Biochemist: The target is the C-terminal domain of a FimD/PapC family protein from Enterobacterales, and the design is a 92-residue minibinder.

Target sequence: MELTSTTVIPTKGAIVLADFKARKGARVLVNLSYNGKPLPFGSQVEISQDGQVISSGIVANDGEVFLNGVPASSQLQAKWGNSATEQCQATLNADLSLEKIQFLQLDCR

Starting binder sequence: RKIIETLNFTGGRIEMEFELDENGKGLLLMRAYVDGVIFDVIVDDGEIYADYEEDPDDPNPIDIPEEDKKIILNFFKKLAMNFYEYFKKLLQ

Predicted complex (target, then binder):
């Protein structure tokens, strides 16, 4: 399992902690699979748009991850190790409600 | 023995504290911050206790429906049990 403890640059870090709360986009529960198997507990997931990471999460058992601030169109990357076969990608393109939690099942490649 | 971890992610954070007593019983405290809501989960020797509350330090919380907060809490209960088992193994 890859767990990262990151200290943000001091000036921006203190302000960024206050800004980490996602104020836009959908709240989504995603079940992720790779080669027909759910991603392992502890997999690190990032959502990006236009080259910017805009959301992230940690996979629980059974490939499930909660992601906040998810736009209708974005790229998902997941990593659970350092090798090329311990990561995968998916494209998110869905009409997502901003009012109710959304559920997605994605094949991560 | 005791572990204290903070996992900072884009869009939120998770604070965790894990203790293992002399009898091998584990206690995990997990607090997750999402859009002005704090989700608290305790795993006490395998027993889960969970609730949510407004973050008093958030001046403009997003109004998340109560049903949705319950669904999100359930996810954090699962994640907390995963971390509980992981930390327990790590310290034994």

Where is the site?

Structural biologist: Mostly on the target's strands, around L29, S55 to N61, and E64 to N68, with loop residues such as F41 and I101 nearby. The binder meets it with a helix, strands and loops. All structures and binding verdicts here come from computation, with no experiment behind them. Each variant is compared with the parent sequence, meaning the best design so far.

Biochemist: What does I72S do in the binder's helix?

Structural biologist: It is predicted to be tolerated. I72 rests against the target's F66 and I101, which the smaller, polar serine only grazes. That hydrophobic contact appears dispensable.

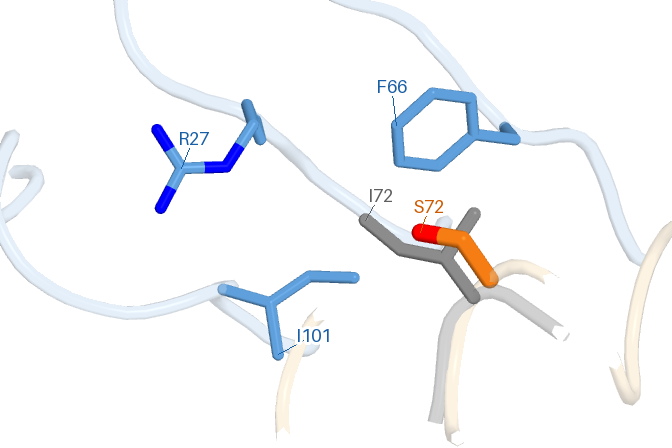
I72S near the target's R27, F66 and I101, with the old side chain gray, the new one orange and target residues blue. Only one of the repeated predictions is pictured each time, with dashes for its possible hydrogen bonds; the text follows the consensus of the predictions, so the two can differ.

Biochemist: And L79F, further along the helix?

Structural biologist: That variant is a poorer predicted binder. Leucine touches the target's F41 and A60, while phenylalanine keeps A60 but trades F41 for I58. The binder's N82 also moves its hydrogen bond from the backbone of target N61 to that of A60. The rigid ring may fit this space less well.

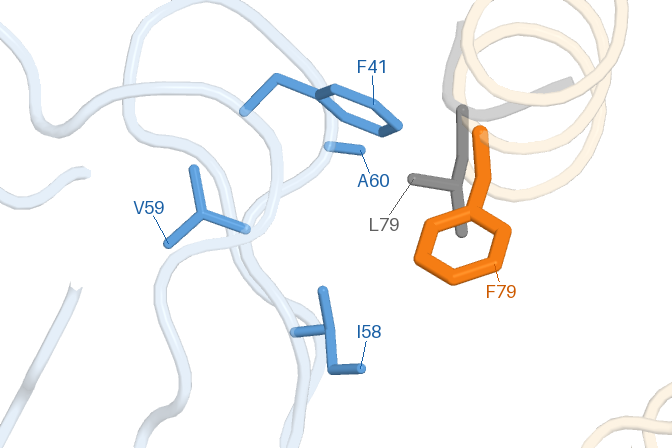
L79F with the target's F41, I58, V59 and A60.

Biochemist: What about F9I, in the first strand?

Structural biologist: The swap is predicted to be harmless. F9 lies against the target's S56, whereas isoleucine only brushes S56 and G57. The ring seems to contribute little in this setting.

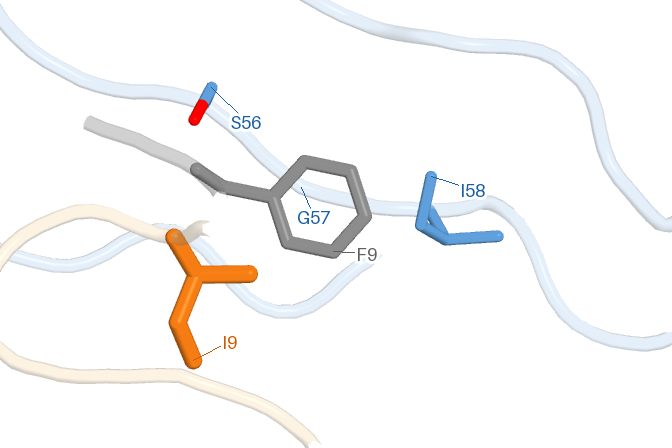
F9I with the target's S56, G57 and I58.

Biochemist: How does D55E fare?

Structural biologist: It is predicted to be neutral. Neither acid makes a lasting contact with the target from this binder loop, and the charge stays the same.

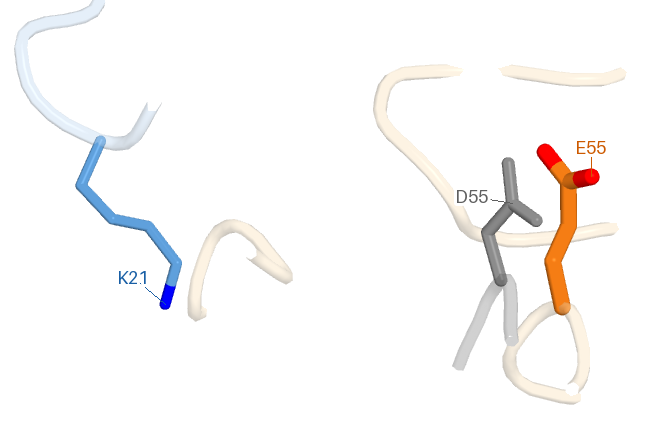
D55E with the target's K21.

Biochemist: Back in the helix, what comes of I71V?

Structural biologist: Valine is predicted to be tolerated. Isoleucine reaches the target's I101 and F103, and valine, one carbon smaller, keeps only F103. A slightly smaller hydrophobic group apparently suffices.

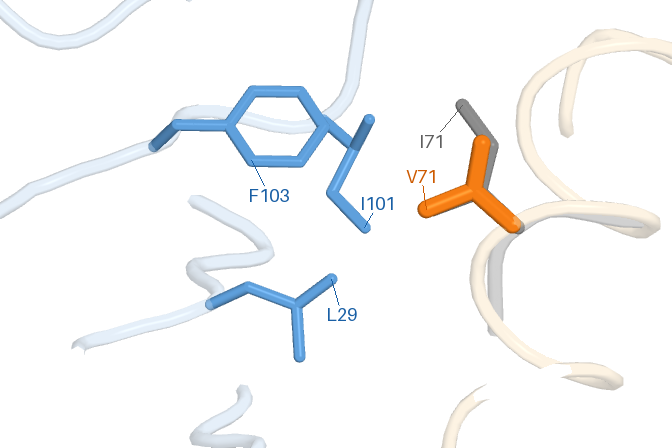
I71V with the target's L29, I101 and F103.

Biochemist: And Y86M?

Structural biologist: Predicted binding is about the same. Tyrosine, late in the helix, contacts the target's M1 and F41. Methionine gives up M1 but still offers F41 a nonpolar surface.

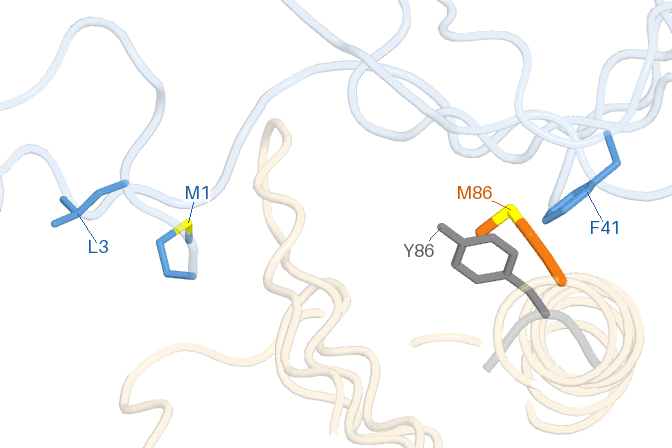
Y86M with the target's M1, L3 and F41.

Biochemist: What happens with F75D?

Structural biologist: It is predicted to be severely damaging. F75 sits mid-helix against the target's L29, A60, E64, V65 and F66. With aspartate, no reliable placement of the binder emerges, so the new contacts are unknown. Putting a charge in that largely hydrophobic patch, near the acidic E64, is probably costly.

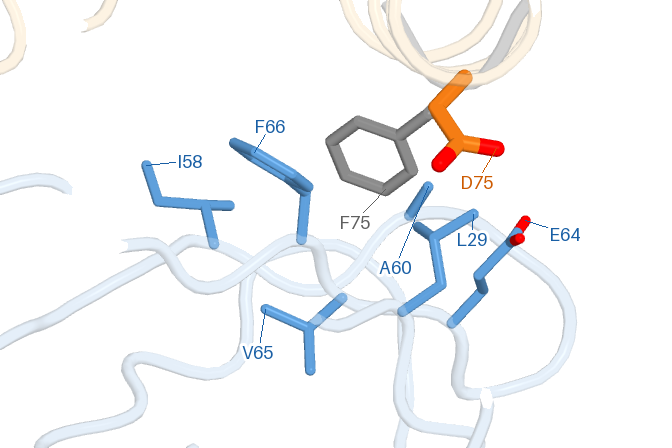
F75D laid onto the parent's pose, with the target's L29, I58, A60, E64, V65 and F66.

Biochemist: What does N82S change?

Structural biologist: The swap is predicted to be harmless. From the helix, asparagine touches the target's F41 and N61 and hydrogen-bonds to the N61 backbone. Serine loses the packing with N61, but this smaller polar residue keeps both the F41 contact and the bond.

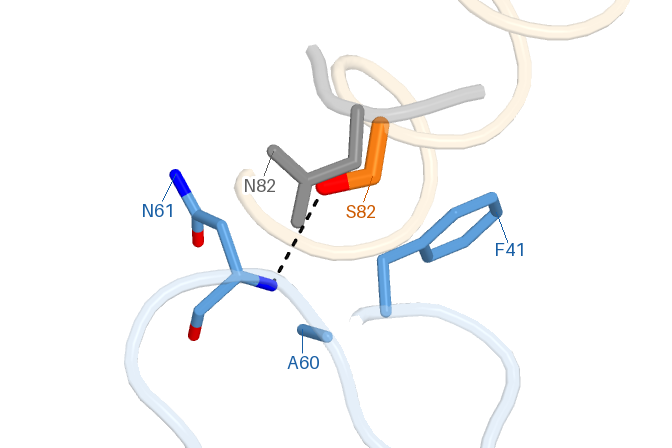
N82S with the target's F41, A60 and N61.

Biochemist: How about F75M?

Structural biologist: This is a much poorer predicted binder. Methionine reaches the same target residues as phenylalanine, so its partners alone don't explain the drop. Elsewhere, the binder's L79 loses target F41 and its N82 loses target N61, although the N61 loss also occurs in the tolerated I72S. Taken with F75D, this suggests that the patch needs the ring's broad, rigid shape as well as its hydrophobicity.

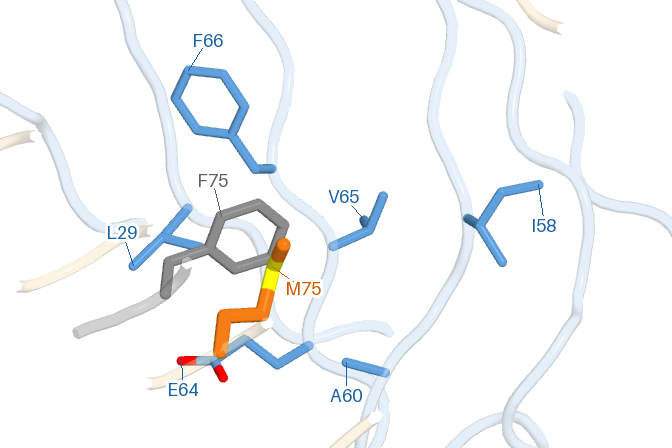
F75M with the target's L29, I58, A60, E64, V65 and F66.

Biochemist: What is the outcome for L79R?

Structural biologist: Arginine is predicted to be very harmful. Leucine nestles against the target's F41 and A60, but this variant yields no trustworthy binding arrangement. A long, charged side chain probably suits those nonpolar neighbors badly. Since phenylalanine also does worse, both size and polarity seem to matter.

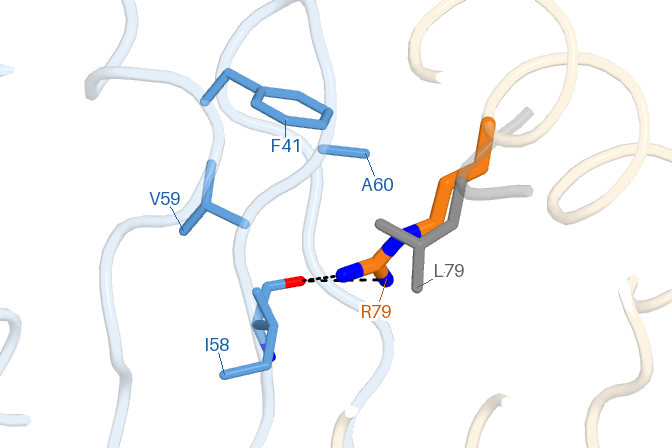
L79R with the target's F41, I58, V59 and A60.

Biochemist: And I72F?

Structural biologist: It is predicted to be strongly damaging. The ring keeps isoleucine's partners, the target's F66 and I101, and adds R27. Further along, the binder's N82 switches its hydrogen bond from target N61 to the A60 backbone, as in L79F. Because serine is tolerated here, I infer that extra bulk is the trouble, perhaps disturbing how the helix sits.

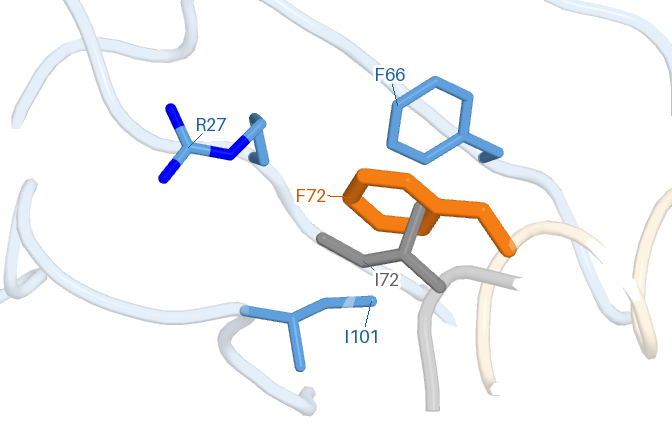
I72F with the target's R27, F66 and I101.

Biochemist: What does Y86T do?

Structural biologist: Threonine is predicted to be tolerated. It loses tyrosine's contact with the target's M1 and only skims F41, while the binder's N82 lets go of target N61. Together with Y86M, this suggests that little depends on a large side chain here.

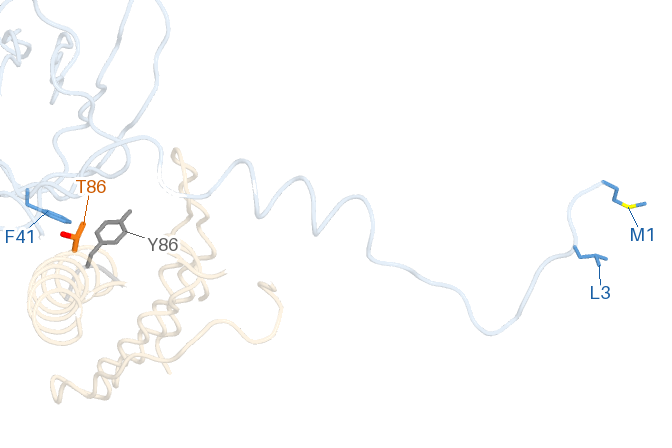
Y86T with the target's M1, L3 and F41.

Biochemist: What about D63Y, in the loop before the helix?

Structural biologist: It is predicted to be advantageous, and the variant becomes the parent sequence. Aspartate has no persistent target contact, whereas Y63 hydrogen-bonds through its backbone to the target's R27. That bond doesn't use the ring, so the effect may be indirect: adding tyrosine or removing the charge could change how the loop lies.

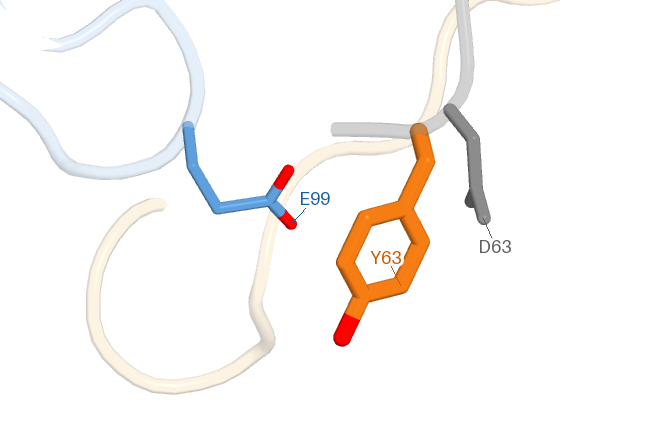
D63Y with the target's E99.

Biochemist: With Y63 carried forward, how does L90H fare?

Structural biologist: It is predicted to be neutral. Leucine, near the helix's end, has only a glancing contact with the target's L3, and histidine has no consistent partner. The binder shifts on the target, but the position looks peripheral.

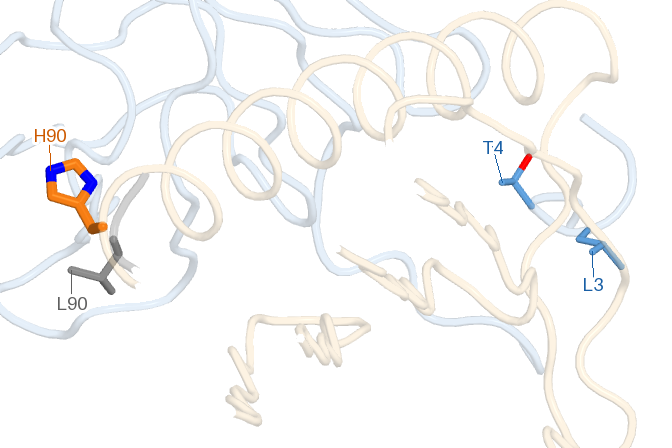
L90H with the target's L3 and T4.

Biochemist: And F83E?

Structural biologist: The swap is predicted to be tolerated. Phenylalanine contacts the target's F41 and I58, and glutamate keeps only F41. The binder shifts, its T10 leaves target I54, and its N82 hydrogen-bonds to the side chain of target N61 instead of the backbone. This part of the helix may have enough freedom to accommodate a charge.

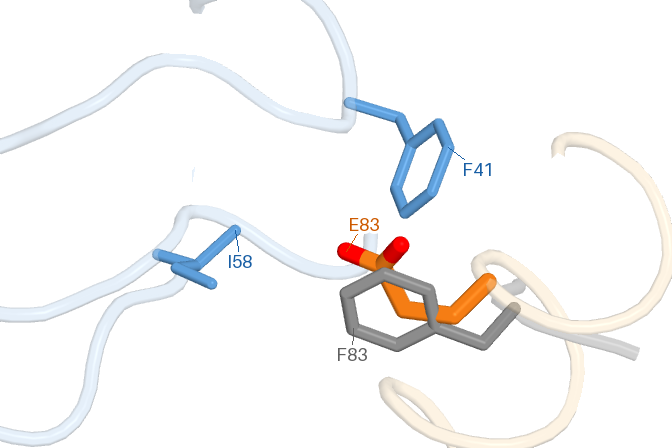
F83E with the target's F41 and I58.

Biochemist: What happens with G12F, in the second strand?

Structural biologist: That variant is a better predicted binder and takes over as the parent sequence. Glycine makes no lasting target contact, while phenylalanine lies against the target's G57 and F66. The binder's F9 also gains target G57 and I58, and its T10 forms a backbone-to-backbone hydrogen bond with target S56. The ring plausibly fills the space over G57, which has no side chain, and steadies the neighboring strand and loop.

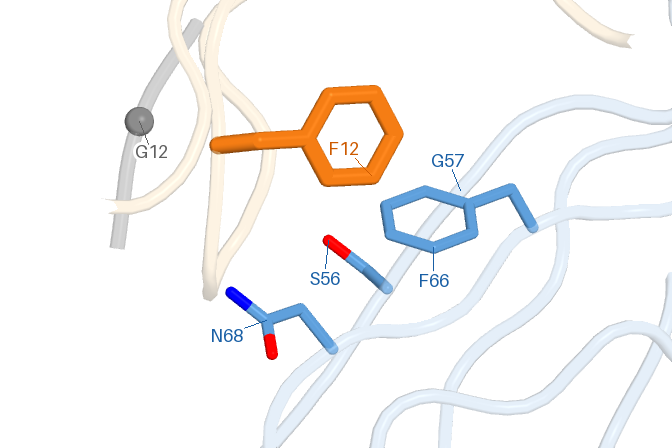
G12F with the target's S56, G57, F66 and N68.

Biochemist: Which design is best overall?

Structural biologist: The one carrying G12F+D63Y. It is a far better predicted binder than the starting design, and its interface is modelled with confidence.

Final binder sequence: RKIIETLNFTGFRIEMEFELDENGKGLLLMRAYVDGVIFDVIVDDGEIYADYEEDPDDPNPIYIPEEDKKIILNFFKKLAMNFYEYFKKLLQ

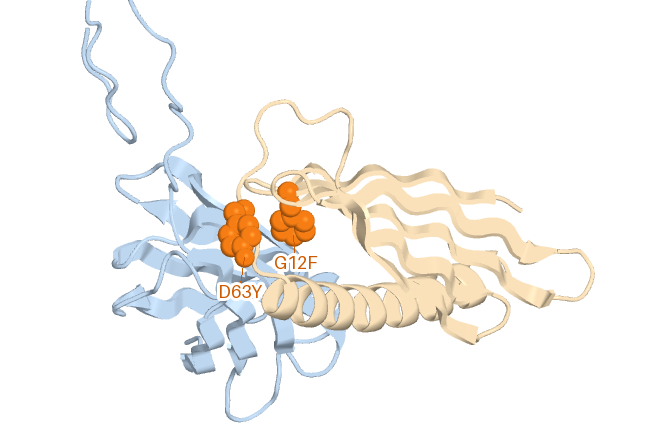
The whole final complex, with the target pale blue, the binder pale orange and the side chains that differ from the start as orange spheres.

Biochemist: So what does this target want from a binder?

Structural biologist: The predictions favor a closely fitted hydrophobic core: phenylalanine at binder position 75, over the target's L29, A60, V65 and F66, and leucine at 79, against F41, I58 and A60. They also favor phenylalanine at 12, covering target G57 and F66, and tyrosine at 63, whose backbone bonds to target R23 and R27 in the final model. Salt bridges from binder D35 to target R27 and binder K78 to target E64 flank the core, though no swap tests them.

Binder positions 9, 71, 72, 82 and 86 accept smaller side chains, and 55, 83 and 90 tolerate the swaps tried, each on its own. The changes to avoid, according to the predictions, are a charge at 75 or 79, a flexible methionine in place of the ring at 75, and aromatic bulk at 72 or 79.